Changing a minibinder at its interface with arginine decarboxylase

The target is an arginine decarboxylase from Betaproteobacteria, possibly a single domain of it: MRFHFPIIIIDEDFRSENASGLGIRALAEAIEKEGMDVLGVTSYGDLSSFAQQQSRASAFILSIDDEEFTPGPELDPAVLNLRNFVEEIRYKNAEIPIFLHGETRTSRHIPNDILRELHGFIHMYEDTPEFIARHVVREAKTYLDSLPPPFFRALVHYAGMVPTPGTAPATPAASLF

The starting binder has 63 residues: SPFYTRKERLILKMLDAMFINDEEELRKVIAQARAYSDGEDPDFEEMIEIAEEHVEWIKRQRQ

Predicted structure:
Amino acid sequence: MRFHFPIIIIDEDFRSENASGLGIRALAEAIEKEGMDVLGVTSYGDLSSFAQQQSRASAFILSIDDEEFTPGPELDPAVLNLRNFVEEIRYKNAEIPIFLHGETRTSRHIPNDILRELHGFIHMYEDTPEFIARHVVREAKTYLDSLPPPFFRALVHYAGMVPTPGTAPATPAASLF
Amino acid sequence: SPFYTRKERLILKMLDAMFINDEEELRKVIAQARAYSDGEDPDFEEMIEIAEEHVEWIKRQRQ
């Protein structure tokens, strides 16, 4: 049995045939080459369907598209959705790595209170997928090493009871329903 | 998920309780898992034993 603690990627283009989709899947492939599983989903709205998968997650990569940012006095809906998701993760887990993925200029639009909850910003088009993957995997492994030893053993034991990544578990992978 | 067996649901509940370090819930689910177990599944028994170890870990963190 292989050890599986997925890095969860949330990107609306994860399955798209455009340049953005090719890019995020290249990152997913690079992460898998570093030895960590990836669970790719297309919507923030699937959070409740990930409840059981979140206990086994080792990091999050959240894509942000600057085309969704609207100037004005109120928070952009994309930023509000990001805030809600980050808050839900942090309610359950103060320590799991969270990365944003987007264009460099998008980082200037993220409020500081959200930025303080992140382990980093992945600059689209500025680094190779391999460089990014090594960094993310290192942070994910550091997080896993910080877990209570019985919990880590429980996760490893449970992973030995389910199919390898890329094959469906006894239920649909990722609770993507 | 409605597709999980009762055994799988108990395992996932133990994992969730360990994830948030909820001693009360973890002890409750351990008791349910022990009542369900017939002693014939070594993997299930080991999961229960690990969950019990986690209860003891939580208690040590409070000292």

The site centres on a target helix running from P149 to M161. P150, F151, A154 and Y158 offer a largely nonpolar surface, bordered by R153 and H157, with A51, Q52, S55, K92 and N93 nearby. The binder meets it with helix 1 (I11, L12, L15, M18, F19) and helix 3 (D43, E46, M47, I50, E53, H54, W57).

Every structure and binding outcome here is computed, and none is measured. Each variant is built on, and compared with, the best design so far, called the template.

The likely effect of Y4V and E8R is that binding gets neither stronger nor weaker. Binder Y4, in a loop, only grazes target Q52 and S175, so valine has little to lose. On helix 1, R8 adds a hydrogen bond to target Y158, with no evident net benefit. The starting design remains the template.

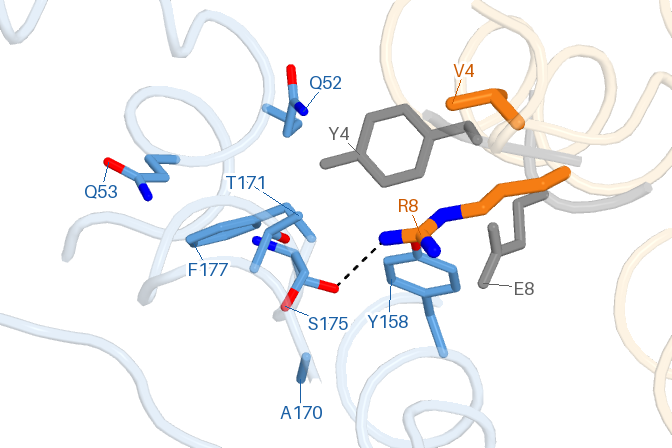
Y4V and E8R near target Q52, Y158 and S175, with old side chains gray, new ones orange and target residues blue. In every panel, a dashed line is a polar contact in that particular model; the text follows the consensus of the predictions, so the two can differ.

The predicted annotation for L15Y with H54Y is strongly affinity-reducing. In the template, binder L15 rests against target A154 and Y158, and binder H54 against target P148, P150 and F151. The variant cannot be placed reliably on the target. Bulkier tyrosines may crowd these spots, but their effects cannot be separated.

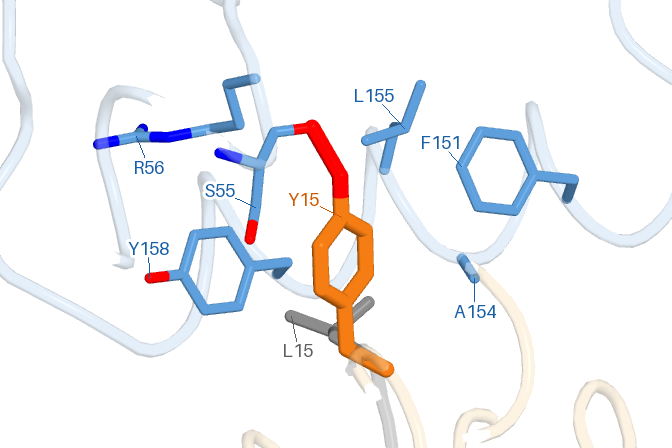
L15Y beside target F151, A154 and Y158.

Should the binder carry L15Y, F19E and E46R, its affinity is expected to fall. Y15 hydrogen-bonds to the backbone of target S55 but leaves A154. E19 keeps touching target F151, now without an aromatic ring, and R46 brings positive charge close to target R153. Binder M47 also loses target Y158. Repulsion and poorer packing could both contribute.

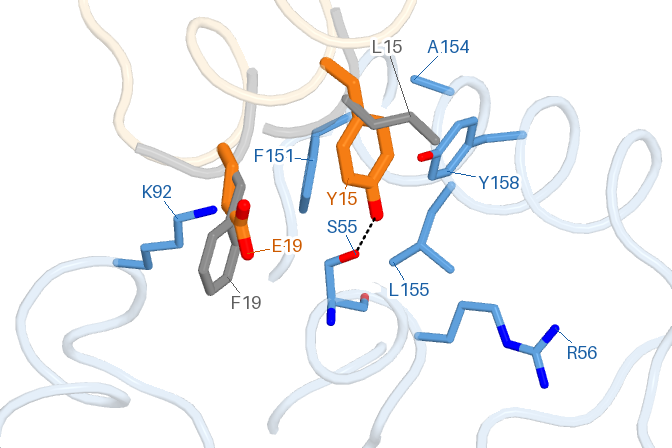
L15Y and F19E among target S55, K92, F151 and Y158.

Grafting F3Y, M47I and H54F onto the template is predicted to loosen its grip greatly. Binder F3 starts out touching target T171, while M47 lies across target A154, H157 and Y158. No dependable bound arrangement emerges. Branched isoleucine may fit less well than flexible methionine, and H54 has again been replaced, so either is a suspect.

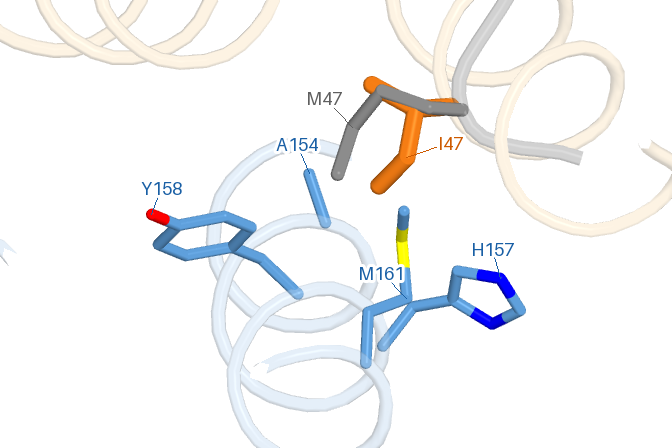
M47I beside target A154, H157, Y158 and M161.

If I11V, L15D and D16E are made, binding is likely to be poorer. Binder V11 retains target Y158 and M161 and adds V162, and E16 forms a salt bridge with target K92. D15, however, only brushes the surface that leucine covered. Placing a carboxylate against nonpolar groups is costly and plausibly outweighs the gains.

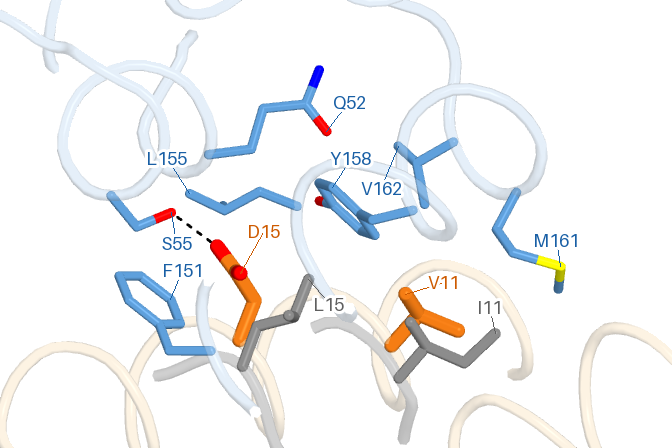
L15D and I11V near target F151, Y158, M161 and V162.

The likely effect of L12F, D16E and E53N is that binding gets much weaker. In the template, L12 touches target Y158, D16 skims target S55, and E53 lies on target P150 while pairing with R153. Asparagine cannot keep that salt bridge, but the variant's placement is too uncertain to establish a cause.

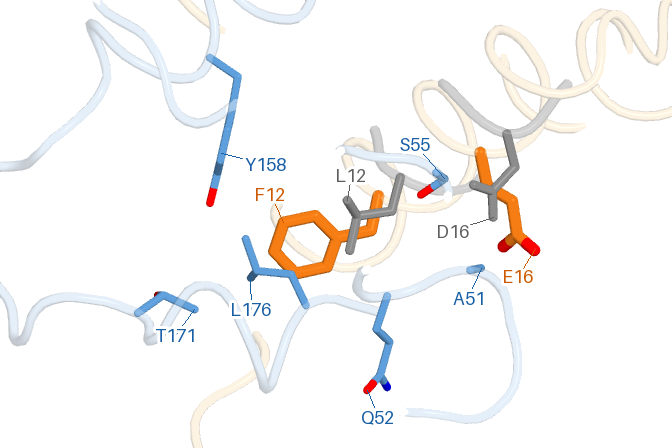
L12F and D16E near target Q52, S55 and Y158.

For L12F with I50E, the computed annotation is affinity-neutral. Binder F12 keeps target Y158 and reaches Q52 and F177, so phenylalanine can be accommodated here. On helix 3, E50 gives up isoleucine's contacts with target P150 and H157 but forms a salt bridge with R153. Position 50 apparently need not be hydrophobic. Neither change is kept.

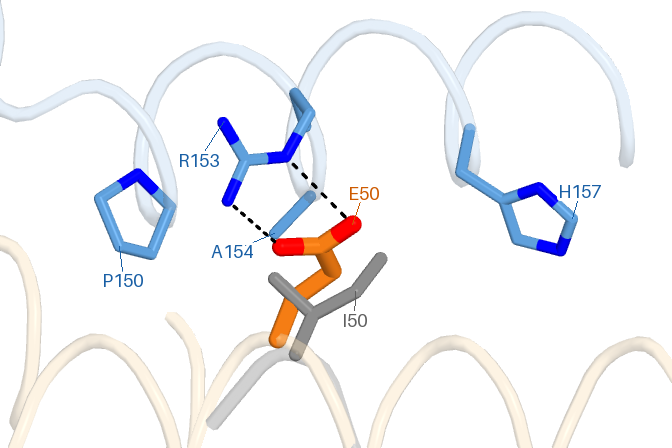
I50E beside target P150, R153, A154 and H157.

Should the binder carry E8K and E53V, its predicted affinity holds steady. K8 makes only glancing contact with target Y158. V53 stays against target P150 while losing the salt bridge to R153, which suggests that this charge pair is dispensable. Salt bridges often contribute little when water competes for both partners. The template stands.

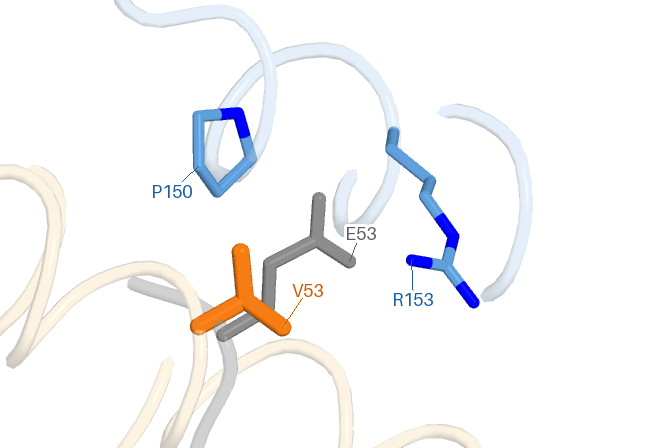
E53V beside target P150 and R153.

Grafting Y4R and L12A onto the template leaves its modelled grip about the same. R4 just grazes target Q52, much as tyrosine did, and A12 is too short to keep leucine's contact with target Y158. That contact seems to matter little in this design, and the template is retained.

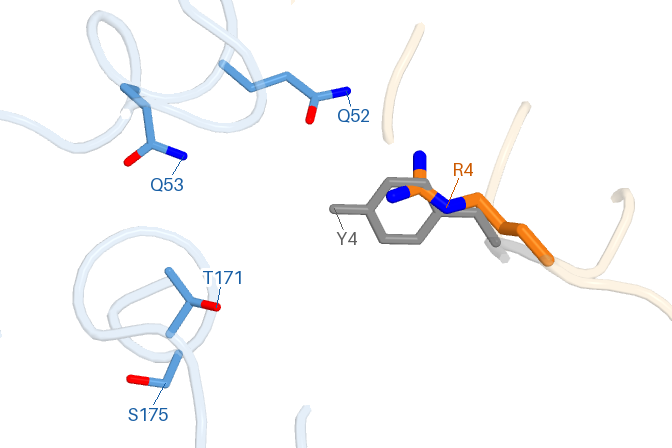
Y4R near target Q52, T171 and S175.

If I11V and I50V are made, binding is likely to be poorer. Each change removes just one carbon, yet binder residue 11 loses target M161, residue 50 loses target P150 and H157, and the binder shifts. E50 shed the same contacts without a net penalty, so I11V or the shift may matter more.

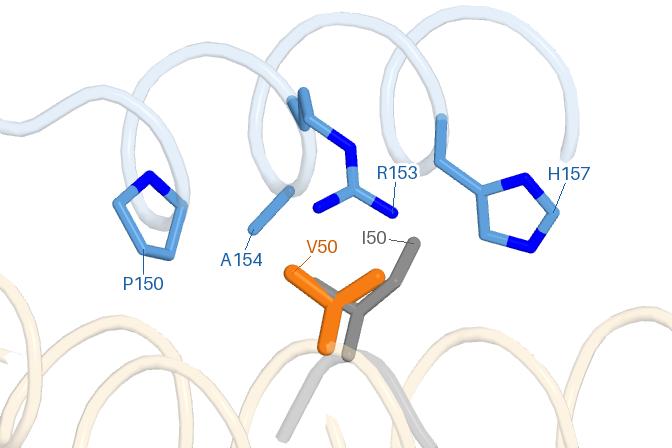
I50V beside target P150, R153, A154 and H157.

The likely effect of M18V and D43H is that binding gets far weaker. Binder M18 normally covers target F151 and A154, while D43 has a backbone hydrogen bond with target H157 and touches M161. The variant finds no convincing position. Valine may lack the reach and histidine may fit poorly, though neither idea is tested alone.

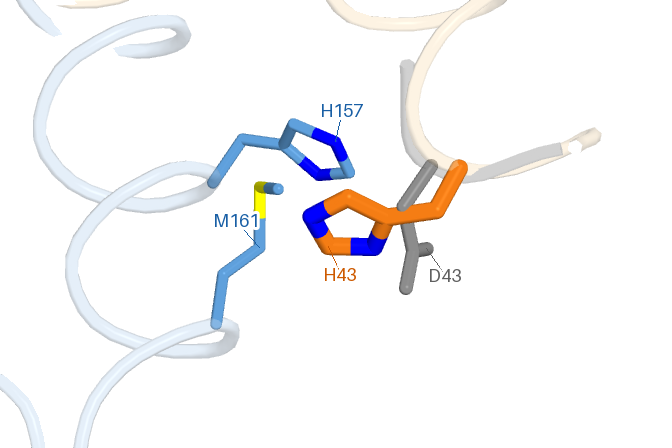
D43H laid onto the template's pose, beside target H157 and M161.

Together, L15Y, M18V and H54M are predicted to be strongly affinity-reducing. The original binder residues collectively cover target F151 and A154, and without them no trustworthy complex appears. An earlier L15Y variant that kept M18 and H54 still had a defined position, hinting that these residues help seat the binder.

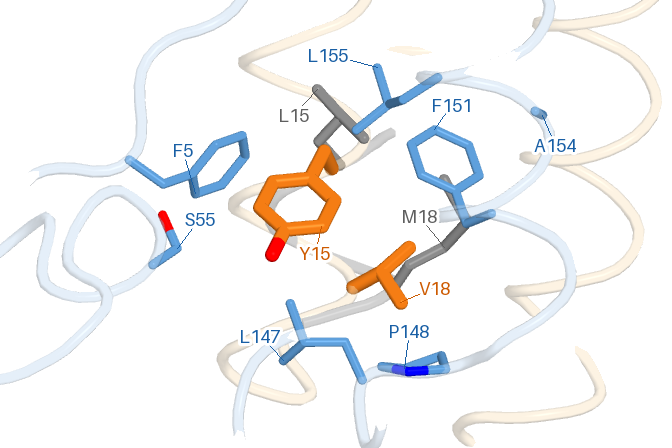
L15Y and M18V near target S55, F151, A154 and L155.

Should the binder carry M47L and I50A, its affinity is expected to hold steady. L47 keeps target A154 and Y158 but loses H157, and A50 keeps target R153 and A154. Leucine looks an adequate nonpolar substitute at 47, and bulk seems unnecessary at 50. The template is still the starting design.

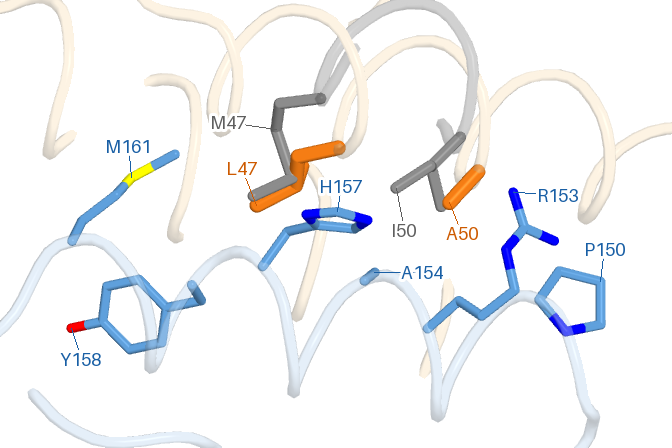
M47L and I50A near target R153, A154, H157 and Y158.

Grafting F19A and I50N onto the template greatly improves its predicted grip. A19 retains target F151 while releasing S55 and N93, and N50 retains target R153 and A154 while releasing P150 and H157. The binder settles differently: Y4 now lies against target A51 and Q52, and L15 reaches target F151, although I11 loses target M161. Reduced bulk may permit a better overall fit, but neither change can take the credit alone. This variant becomes the template.

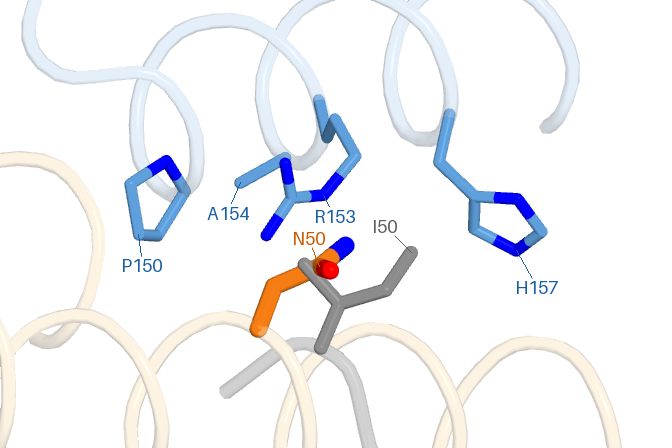
I50N beside target P150, R153, A154 and H157.

If E8D, I20Q and E53Q are made, binding is likely to be better. The shorter D8 loses the hydrogen bond that E8 makes to target Q52 in this template. Q20 touches target K92 as isoleucine did, and Q53 stays on target P150 while trading its salt bridge with R153 for a hydrogen bond. Glutamine may suit a lysine neighbour better than isoleucine does, but the contacts do not clearly explain the gain. All three changes are carried forward.

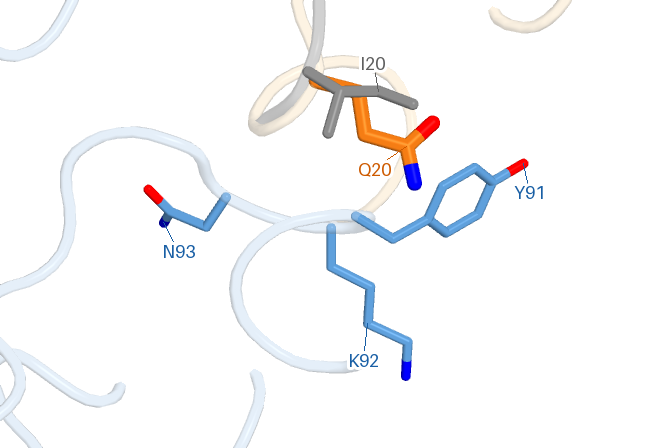
I20Q beside target Y91, K92 and N93.

The likely effect of D8S and W57K is that binding gets much weaker. Binder D8 hardly meets target Q52, whereas W57 rests on target P148 and P150. The variant has no reliable placement. Aromatic rings pack well against prolines, and position 8 has tolerated several residues, so losing tryptophan is the more plausible cause.

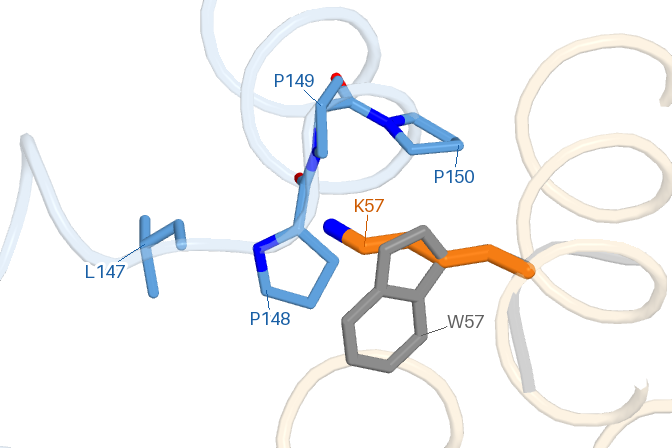
W57K laid onto the template's pose, beside target P148, P149 and P150.

The predicted annotation for D43L with M47H is strongly affinity-reducing. L43 cannot make aspartate's hydrogen bond to target H157 and scarcely reaches M161. H47 keeps methionine's neighbours but puts a polar ring against target A154 and Y158. Farther away, binder Y4 and L12 lose target A51, suggesting that the disturbance spreads across the interface.

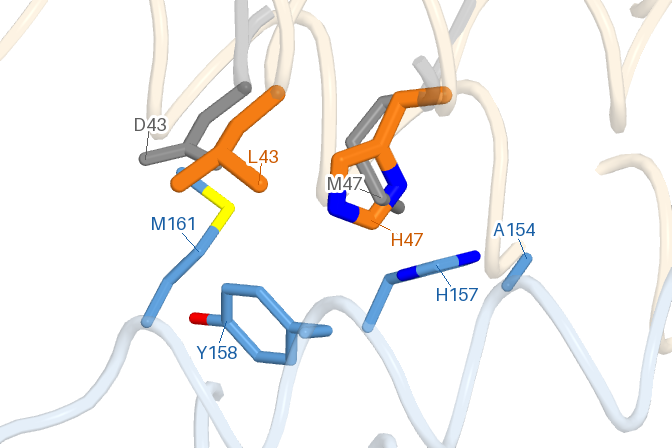
M47H and D43L near target A154, H157, Y158 and M161.

Should the binder carry M47E, N50L and Q53E, its predicted affinity falls. E47 hydrogen-bonds to target H157 and the backbone of Y158 but loses M161. L50 touches the same residues as asparagine, and E53 restores the salt bridge to target R153. The new polar bonds may fail to repay the cost of taking E47's charge out of water.

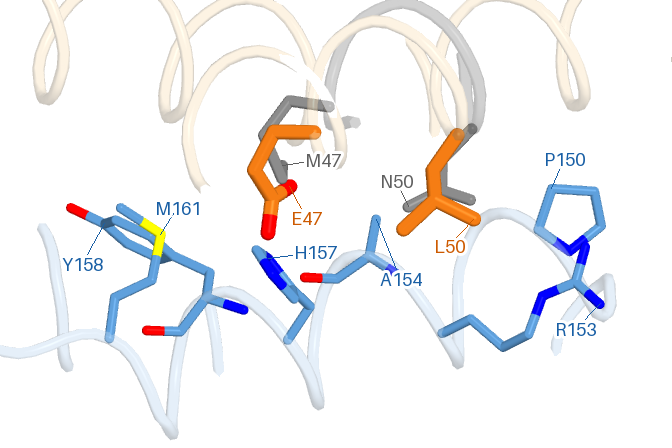
M47E and N50L near target R153, A154, H157 and Y158.

Grafting P2S, Y4F and A19M onto the template is expected to loosen its grip. S2 loses proline's faint contact with target S48 and S49. F4, lacking a hydroxyl, loses tyrosine's hydrogen bond to the backbone of target A51, while M19 extends to target K92 and N93. The missing bond or the renewed bulk at 19 could be responsible, and the changes are dropped.

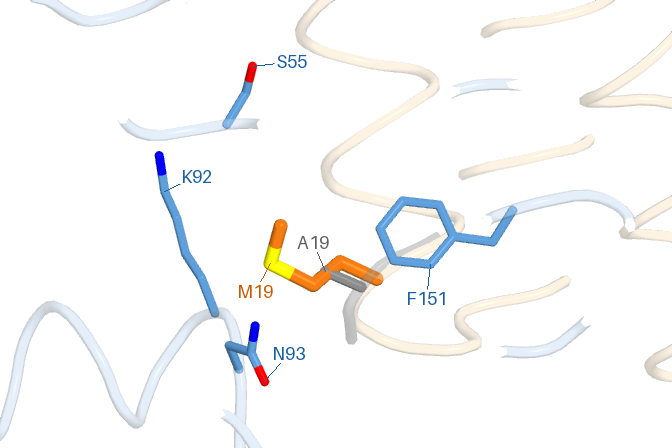
A19M near target S55, K92, N93 and F151.

The best design overall carries E8D, F19A, I20Q, I50N and E53Q, and is predicted to bind far better than the start, with a confidently modelled interface: SPFYTRKDRLILKMLDAMAQNDEEELRKVIAQARAYSDGEDPDFEEMIENAEQHVEWIKRQRQ

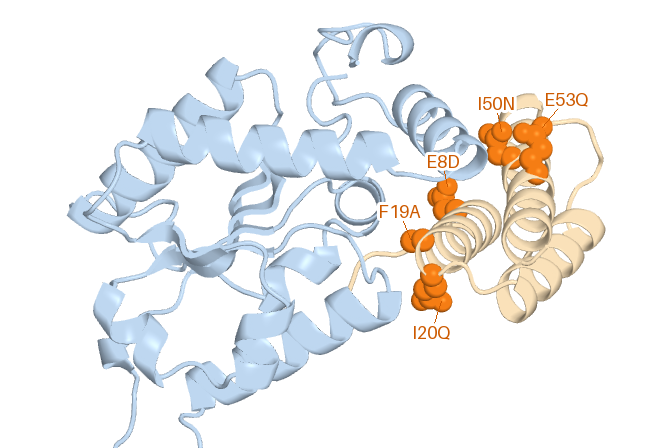
The final complex, with the target pale blue, the binder pale orange and side chains that differ from the start as orange spheres.

For this target, the predictions favor a nonpolar centre, with binder L15, M18 and M47 covering target F151, A154 and Y158. Leucine also appears acceptable at 47. They favor keeping binder H54 and W57 against target P148 and P150, I11 against target Y158, and hydrogen bonds from D43 to target H157 and from Y4 to the backbone of target A51. Around this centre, the preferred combination is a small alanine at 19 and neutral amides at 20, 50 and 53, near target K92 and R153. Binder positions 8 and 12 appear more permissive.

The predictions argue against tyrosine or aspartate at 15, polar or charged residues at 47, shortening 11 or 18 to valine, and replacing D43, H54 or W57. Because every variant combines changes, these preferences are inferences. Added hydrogen bonds and salt bridges do not reliably improve predicted binding, particularly when they come at the expense of the nonpolar centre.